# How a nanobody meets a Sel1 repeat protein

The starting design is a 114-residue nanobody that sits across helices and loops of a Sel1 repeat family protein from Pseudomonas, using all three CDR loops and part of its framework.

Target: MRSKFAAAAWLLSLLPLAAHAAPGDSDLAQARELLSLSQSSIKDYDLLTTQGGTDPALQTQFVNYVTFAREALPALRRSAEEGNAAGQYLLAMTLRIPSVGPSEKQEAVCDLLMRSAKQNFLPAALVGPSICQEQMAPQDMQGGLKQAIEQAPRHAAYYPMQSPAYRLCVHNQRAAFPLPELTQAEFEAEAYFELARRTKAVSRRGQEERLRYLRLAMERDCEGAKSAVAALEARLKS

Starting design: QVQLVESGGGLVQAEGSLRLSCLVSGDTSGIFMAGWYRQAPGKQREFVARILYDGDTKYADSVRGRFTISKDNSKKTLYLQMGSLQPEDTAVYYCRLLGPRSYWGQGTQVTVSS

A model of the two together, with the target as the first chain:
Amino acid sequence: MRSKFAAAAWLLSLLPLAAHAAPGDSDLAQARELLSLSQSSIKDYDLLTTQGGTDPALQTQFVNYVTFAREALPALRRSAEEGNAAGQYLLAMTLRIPSVGPSEKQEAVCDLLMRSAKQNFLPAALVGPSICQEQMAPQDMQGGLKQAIEQAPRHAAYYPMQSPAYRLCVHNQRAAFPLPELTQAEFEAEAYFELARRTKAVSRRGQEERLRYLRLAMERDCEGAKSAVAALEARLKS
Amino acid sequence: QVQLVESGGGLVQAEGSLRLSCLVSGDTSGIFMAGWYRQAPGKQREFVARILYDGDTKYADSVRGRFTISKDNSKKTLYLQMGSLQPEDTAVYYCRLLGPRSYWGQGTQVTVSS
Repeated sequence: MRSKFAAAAWLLSLLPLAAHAAPGDSDLAQARELLSLSQSSIKDYDLLTTQGGTDPALQTQFVNYVTFAREALPALRRSAEEGNAAGQYLLAMTLRIPSVGPSEKQEAVCDLLMRSAKQNFLPAALVGPSICQEQMAPQDMQGGLKQAIEQAPRHAAYYPMQSPAYRLCVHNQRAAFPLPELTQAEFEAEAYFELARRTKAVSRRGQEERLRYLRLAMERDCEGAKSAVAALEARLKS
Repeated sequence: QVQLVESGGGLVQAEGSLRLSCLVSGDTSGIFMAGWYRQAPGKQREFVARILYDGDTKYADSVRGRFTISKDNSKKTLYLQMGSLQPEDTAVYYCRLLGPRSYWGQGTQVTVSS
């Protein structure tokens, strides 16, 4: 009997460590259900916009969009305060929605994106510098993003995750509206392309490094990187 | 309150260009979308273009490639650059803001002669 209890206790201590969700995961899941309803409502709203004029259905969808996003805020705040990197990212992105977050939101948004990026959450490390140029631009641009790519598998459960507004991998075009969710591989592709853009390609060594990043993006189906790879390969052969 | 005043309409020959402006005054906090609509005589008002708070744009098929919507937040102005104009583009053009409330301008006439 003593050995059976000792074996069970040992197995329980391993199981809780392996099975435990990260802090804020329960609140995050709750918030994401509401955010899904919000995104569905604004997709319907945007579709109806092309019908012209005023329409009670347009008003209903807009109110639903804002209401569901606002209802998600308490759970997002709890998730973010518990240190959840995905919660911090989604809270920041949700606060940027007009009529949802406060009018004076830039400082709070950028604090959240910095906290998320410091945890190597790849979406925040990728998106943050474009939103928070003062707060995030002077950093080691390649080191932080490289670390976030390396750490992306630790956050696998949070993907697919809300896209950046611009996607290099679709020819540097604005993403569709509402913003789609990207897989981990799609985020890695965008990040490798961004690393390539940040790599100076004056010297042969720099050109080879930029090419290495572009190829890593292409390995993840980054269509927008194909022409840059071809051009740089041709330049390196001459 | 919020007021929208369109300008830049007028008479123009086919294949010509016009730039419409919509000057916004009042409290615009929470504005989510800005857009242009048009109404030809005897027809229903139709969508032309819109721009969202994050800069995303959408165009009606009939104007895609010819018209460009843009905004200048410092001037509180929405623009519609219209190129390659055709007689079927003749209409009253309205700007619209959508946020907590929906706001419409009074309209500006665009007439394209053959």

Every structure and binding effect here is computed rather than measured. Numbering runs sequentially along each chain, and residues belong to the binder unless marked as the target's.

F32 of CDR1 nestles among target I42, Y45, F62, Y65 and F177, while the backbone of G30 hydrogen-bonds to target S99. In CDR2, R50 and K58 both form salt bridges with target D46. L98 of CDR3 leans on target Y45. Each candidate is built from the working design, the best so far, and compared with it.

## CDR1 and the aromatic patch

How does the candidate with F32->Y and D56->N compare with the starting design in affinity?

Result: It is predicted to fall far short. F32 fills a hydrophobic patch, whereas D56 only grazes target R174, A175 and F177. Burying a hydroxyl may be costly, but the candidate has no reliable pose, and either substitution could be responsible.

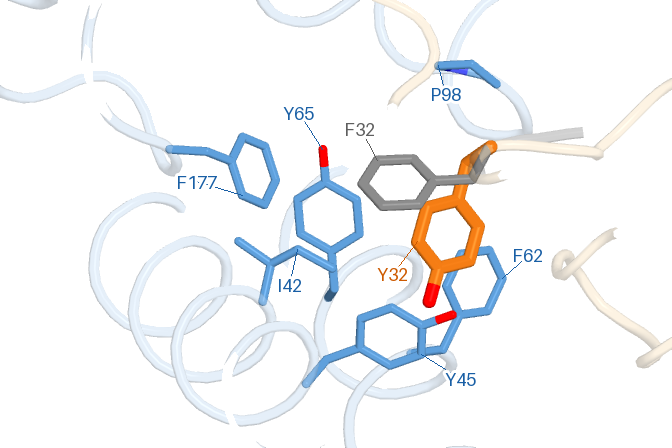
F32->Y, laid onto the earlier pose, shows the old side chain in gray, the new in orange, and target I42, Y45, F62, Y65, P98 and F177 in blue. These views use one predicted model apiece and draw its polar contacts as dashes; the text follows the consensus of the predictions, so the two can differ.

Is I31->S an improvement over the working design?

Result: No, it is a large predicted step backward. I31 merely brushes target P98, and the serine candidate cannot be placed with confidence. So slight a contact does not explain the loss.

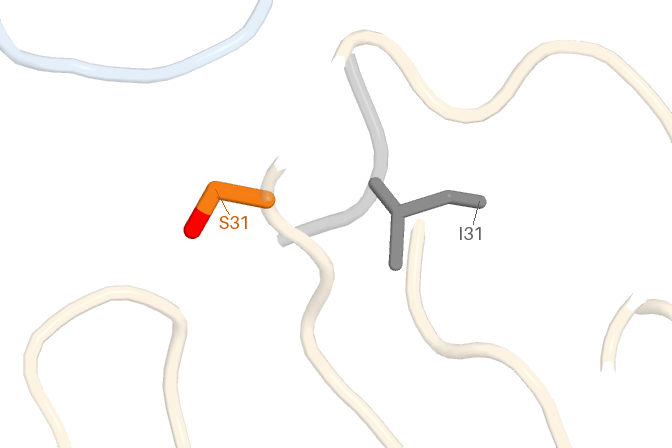
I31->S is laid onto the earlier pose, with no target residue near enough to draw.

## CDR2 and its surroundings

If we introduce G55->W and R96->N, does binding go down?

Result: Yes, predicted binding drops sharply. G55 lies at the fringe of target R174, and R96 of CDR3 skims target G53, T54 and L58. Tryptophan may crowd a spot suited to a smaller residue, but the pose is uncertain and the two effects cannot be separated.

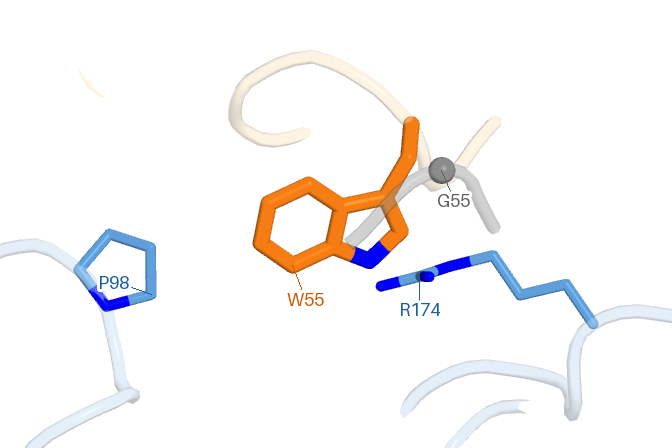
G55->W is shown with target P98 and R174.

Would you expect R50->Y to improve, impair or maintain binding?

Result: It is predicted to impair binding severely. R50 pairs with target D46, and with tyrosine no dependable pose emerges. A neutral ring cannot replace that positive charge, which suggests that the salt bridge matters.

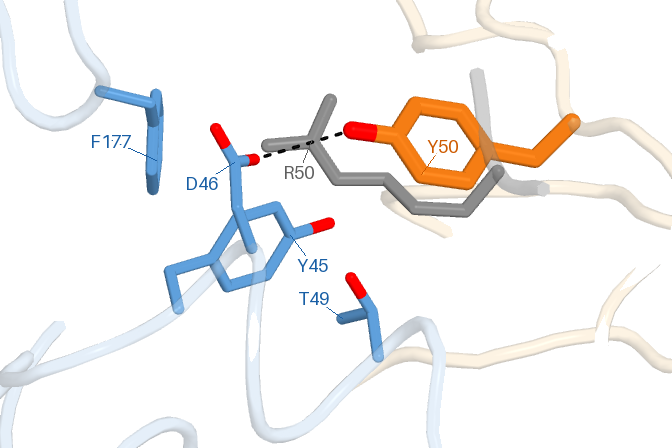
R50->Y is shown with target Y45, D46, T49 and F177.

How does L52->N with G55->D measure up against the working design?

Result: It far outperforms it in the prediction, and both substitutions carry forward. Where L52 rested on target F177, N52 lies against target Y45 and hydrogen-bonds to it. D55 makes no lasting contact. F32 trades target Y45 for target V66 and I97, and K58 loses its salt bridge. The amide's new bond is a plausible contributor, though neither substitution is tested alone.

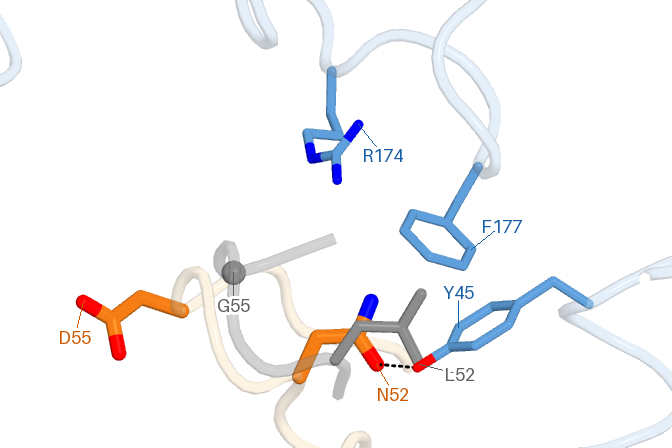
L52->N and G55->D are shown with target Y45, R174 and F177.

Does D56->I improve on this working design?

Result: Yes, it is a predicted improvement, and we keep it. Aspartate lay against target R174, whereas isoleucine reaches target A165, A175, A176, F177 and L179. This largely nonpolar loop surface probably suits a branched hydrocarbon. The pose also shifts, restoring the G30 backbone bond and returning F32 to target I42 and Y45.

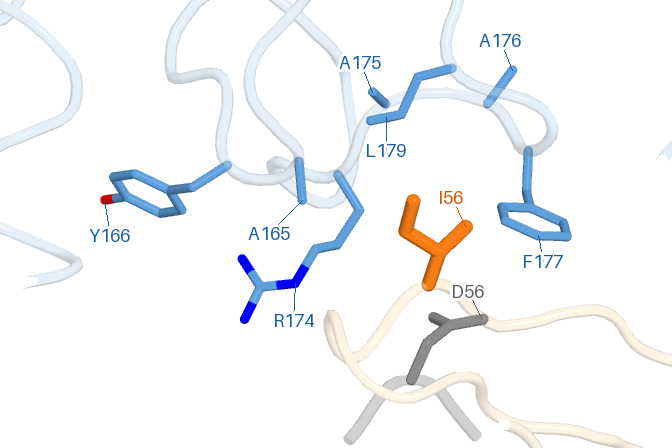
D56->I is shown with target residues including A165, R174, A175, A176, F177 and L179.

## Where the three loops meet the target

Suppose we make F32->Y and Y53->W: does binding fall?

Result: Yes, computed binding falls steeply. Y32 keeps target I42, F62 and Y65 but exchanges target Y45 and P98 for target F177. W53 adds target R96 to the old contacts with target I97 and P98, while G30 loses its backbone bond. The larger rings may nudge CDR1 out of place.

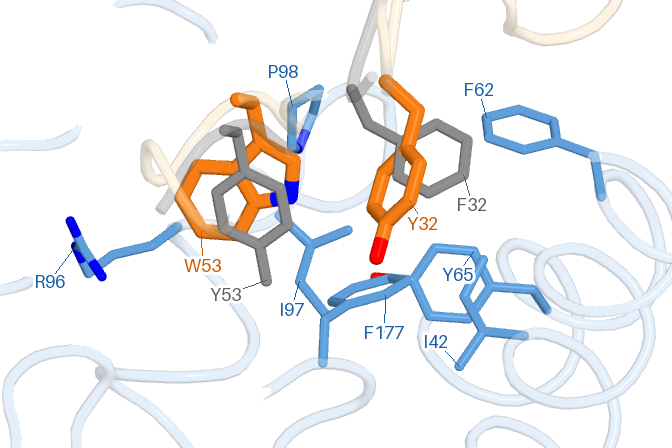
F32->Y and Y53->W are shown with target I42, F62, Y65, R96, I97, P98 and F177.

Will L98->Q help binding, harm it or leave it unchanged?

Result: It is expected to harm binding greatly. Leucine covers target Y45 and T49, whereas glutamine turns to target L58. CDR1 also loses contacts, including the G30 backbone bond. A polar amide is probably a poor replacement for leucine against this helical face.

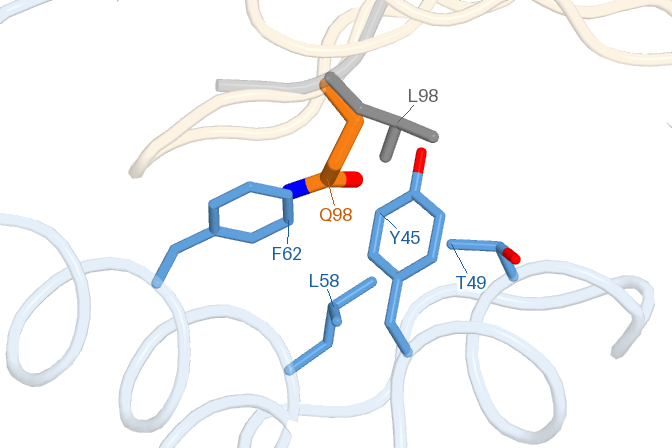
L98->Q is shown with target Y45, T49, L58 and F62.

Where does R50->W with R96->N stand relative to the working design?

Result: Its predicted affinity is far lower. Two salt bridges disappear, from R50 to target D46 and from R96 to target D55. W50 meets target Y45 and hydrogen-bonds to target T49, while N96 hardly reaches target T54. These neutral contacts apparently cannot repay the lost charge pairing.

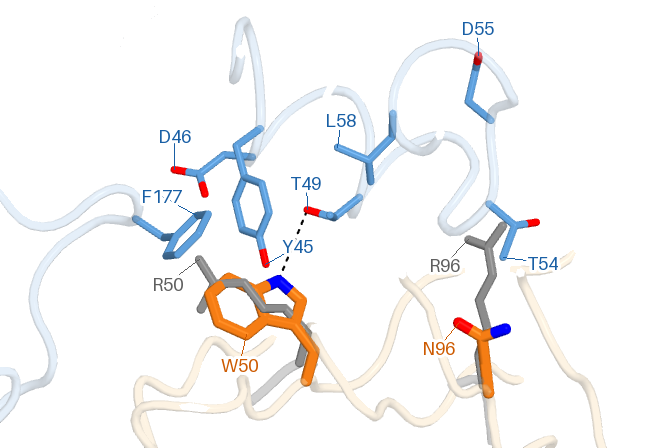
R50->W and R96->N are shown with target residues including Y45, D46, T49, T54 and D55.

Is D55->S with G99->D a step forward?

Result: No, it is modelled as a long step back. Position 55 swaps a faint contact with target R174 for one with target Y166. G99 skirts target Y45 and F62, but D99 finds no stable partner, and neighboring L98 lets go of target T49. CDR3 may need glycine's flexibility here, although the serine could also contribute.

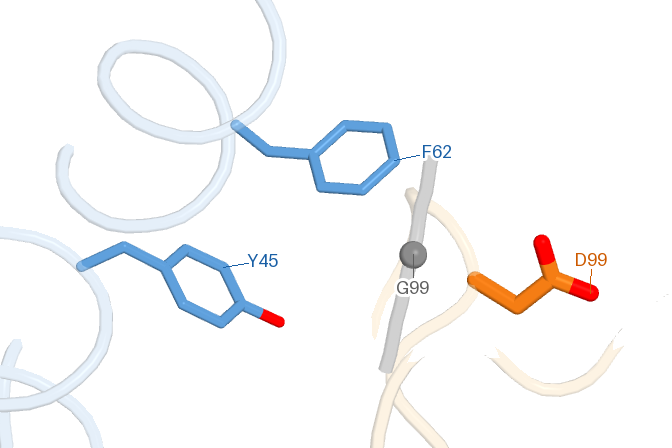
G99->D is shown with target Y45 and F62.

If we combine R50->Q and I56->V, does binding weaken?

Result: Yes, predicted binding weakens greatly. Glutamine replaces the salt bridge to target D46 with a hydrogen bond to target T49. Valine, one carbon smaller than isoleucine, contacts target A165 and R174 but misses target F177 and L179. Both lost charge and reduced hydrophobic coverage may count.

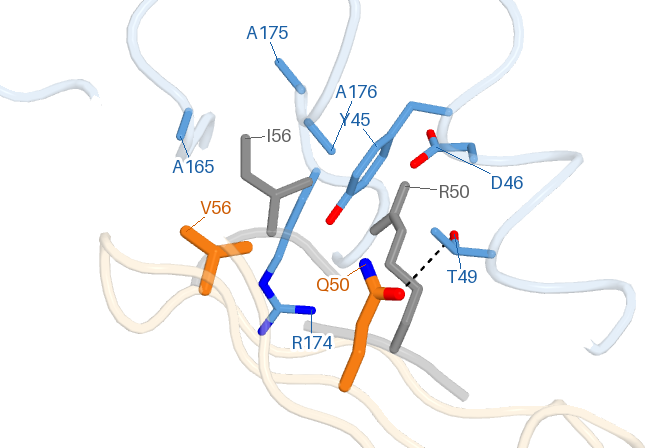
I56->V and R50->Q are shown with target residues including D46, T49, A165 and R174.

What is your estimate for G30->H with K58->R: improved, impaired or maintained?

Result: Predicted binding is roughly maintained, and the working design stays. K58, by now paired with target D46 again, also rests on target T50, and arginine preserves both contacts, as befits another long cation. H30 loses the backbone bond and only brushes target P98 and S99, so that bond may be dispensable.

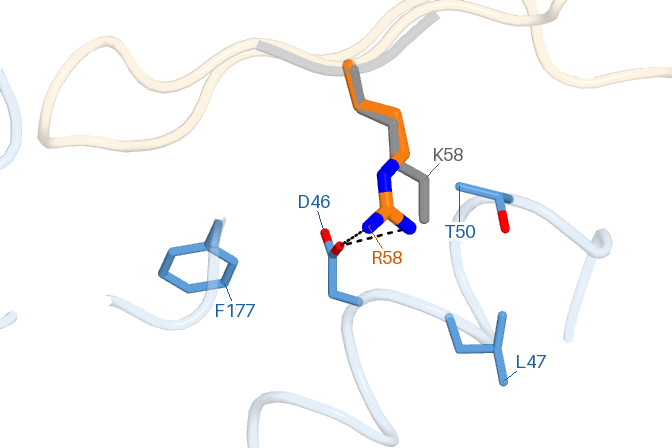
K58->R is shown with target D46, L47, T50 and F177.

How does F32->Y with G99->S compare with the working design?

Result: It is computed to lag far behind. Y32 hydrogen-bonds to the backbone of target P98 and gains target V66, but leaves target I42 and Y45. S99 holds no steady contact in place of glycine's faint ones, and L98 separates from target Y45 and T49. The new bond seems a poor trade for that packing.

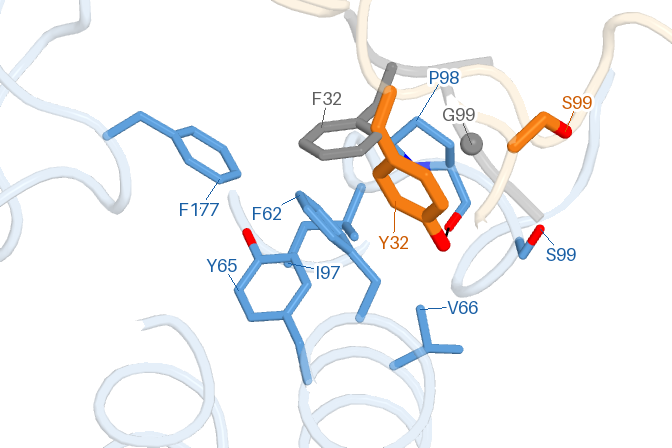
F32->Y and G99->S are shown with target residues including F62, Y65, V66 and P98.

## The target's loops and charged edges

Is I56->M with G99->E an advance?

Result: No, it is a predicted setback. Methionine leaves isoleucine's nonpolar patch for target R174 alone, and position 99 moves from the edge of target Y45 and F62 to graze target S99. A flexible, unbranched chain may fit position 56 less well, but the whole pose shifts, which blurs the cause.

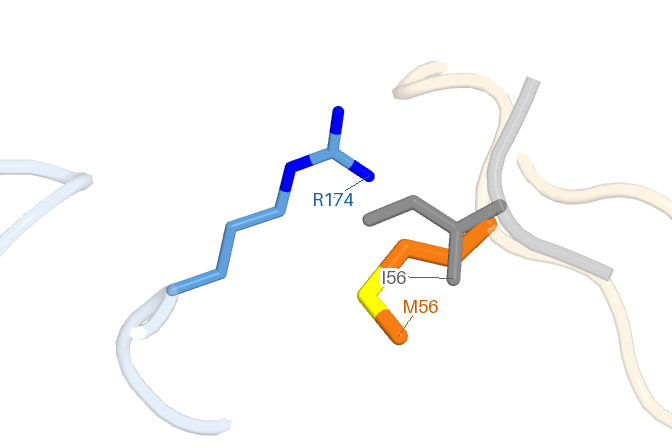
I56->M is shown beside target R174, with the old binder laid onto the new pose.

If we add G30->D and S102->D, does binding go down?

Result: No, predicted binding goes up, and both join the working design. D30 keeps the backbone bond to target S99 and now also presses against that residue. Position 102 stays peripheral, moving from target D55 toward target T54 and L58. F32 gains target I97 and F177, although R96 loses its salt bridge. Better seating of CDR1 may explain the gain, but the credit belongs to the pair.

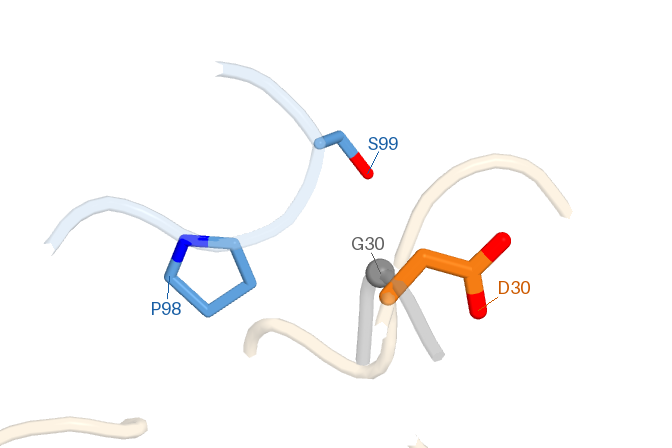
G30->D is shown with target P98 and S99.

Should R50->L with K58->S strengthen, weaken or preserve binding?

Result: It is predicted to weaken binding. Both salt bridges to target D46 vanish. In a shifted pose, L50 rests on target T49 and S58 hydrogen-bonds to the backbone of target A175, while F32 leaves target I42 and Y45. The two positive charges probably help hold the nanobody in register.

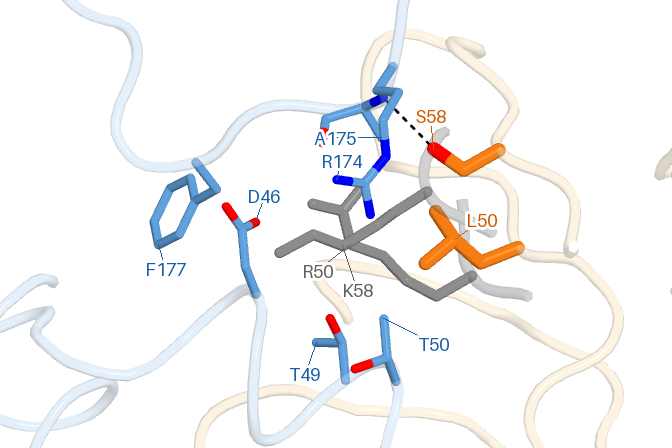
R50->L and K58->S are shown with target D46, T49, T50, R174, A175 and F177.

## The whole interface

The best design carries G30->D, L52->N, G55->D, D56->I and S102->D. It is predicted to bind far better than the start, with a confidently modelled interface.

Final design: QVQLVESGGGLVQAEGSLRLSCLVSGDTSDIFMAGWYRQAPGKQREFVARINYDDITKYADSVRGRFTISKDNSKKTLYLQMGSLQPEDTAVYYCRLLGPRDYWGQGTQVTVSS

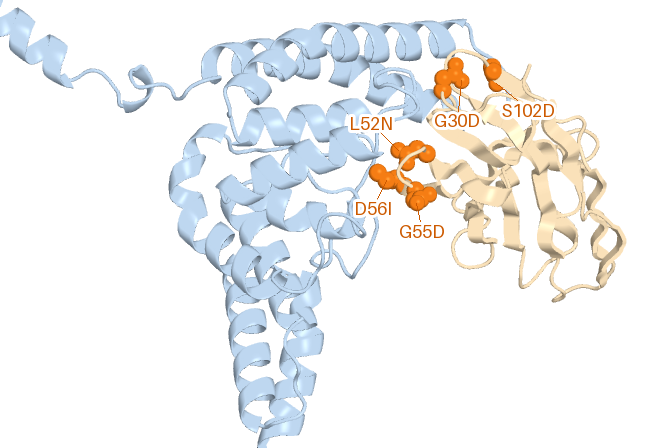
The final complex shows the target in pale blue and the binder in pale orange, with side chains that differ from the start as orange spheres.

What does this target want from a binder? The predictions favor a hydrophobic center: phenylalanine at 32 among the target's aromatic rings, isoleucine at 56 against target A165, F177 and L179, and leucine at 98 against the helices. Beside it they favor positive charge facing target D46, with arginine at 50 and lysine, or apparently arginine, at 58. N52 with D55, and D30 with D102, are supported only as pairs.

The predictions argue directly against serine at 31, tyrosine at 50 and glutamine at 98, and every candidate that removes R50 fares worse. Tyrosine at 32 and replacements for G99 also look best avoided, although each is tested only alongside another substitution.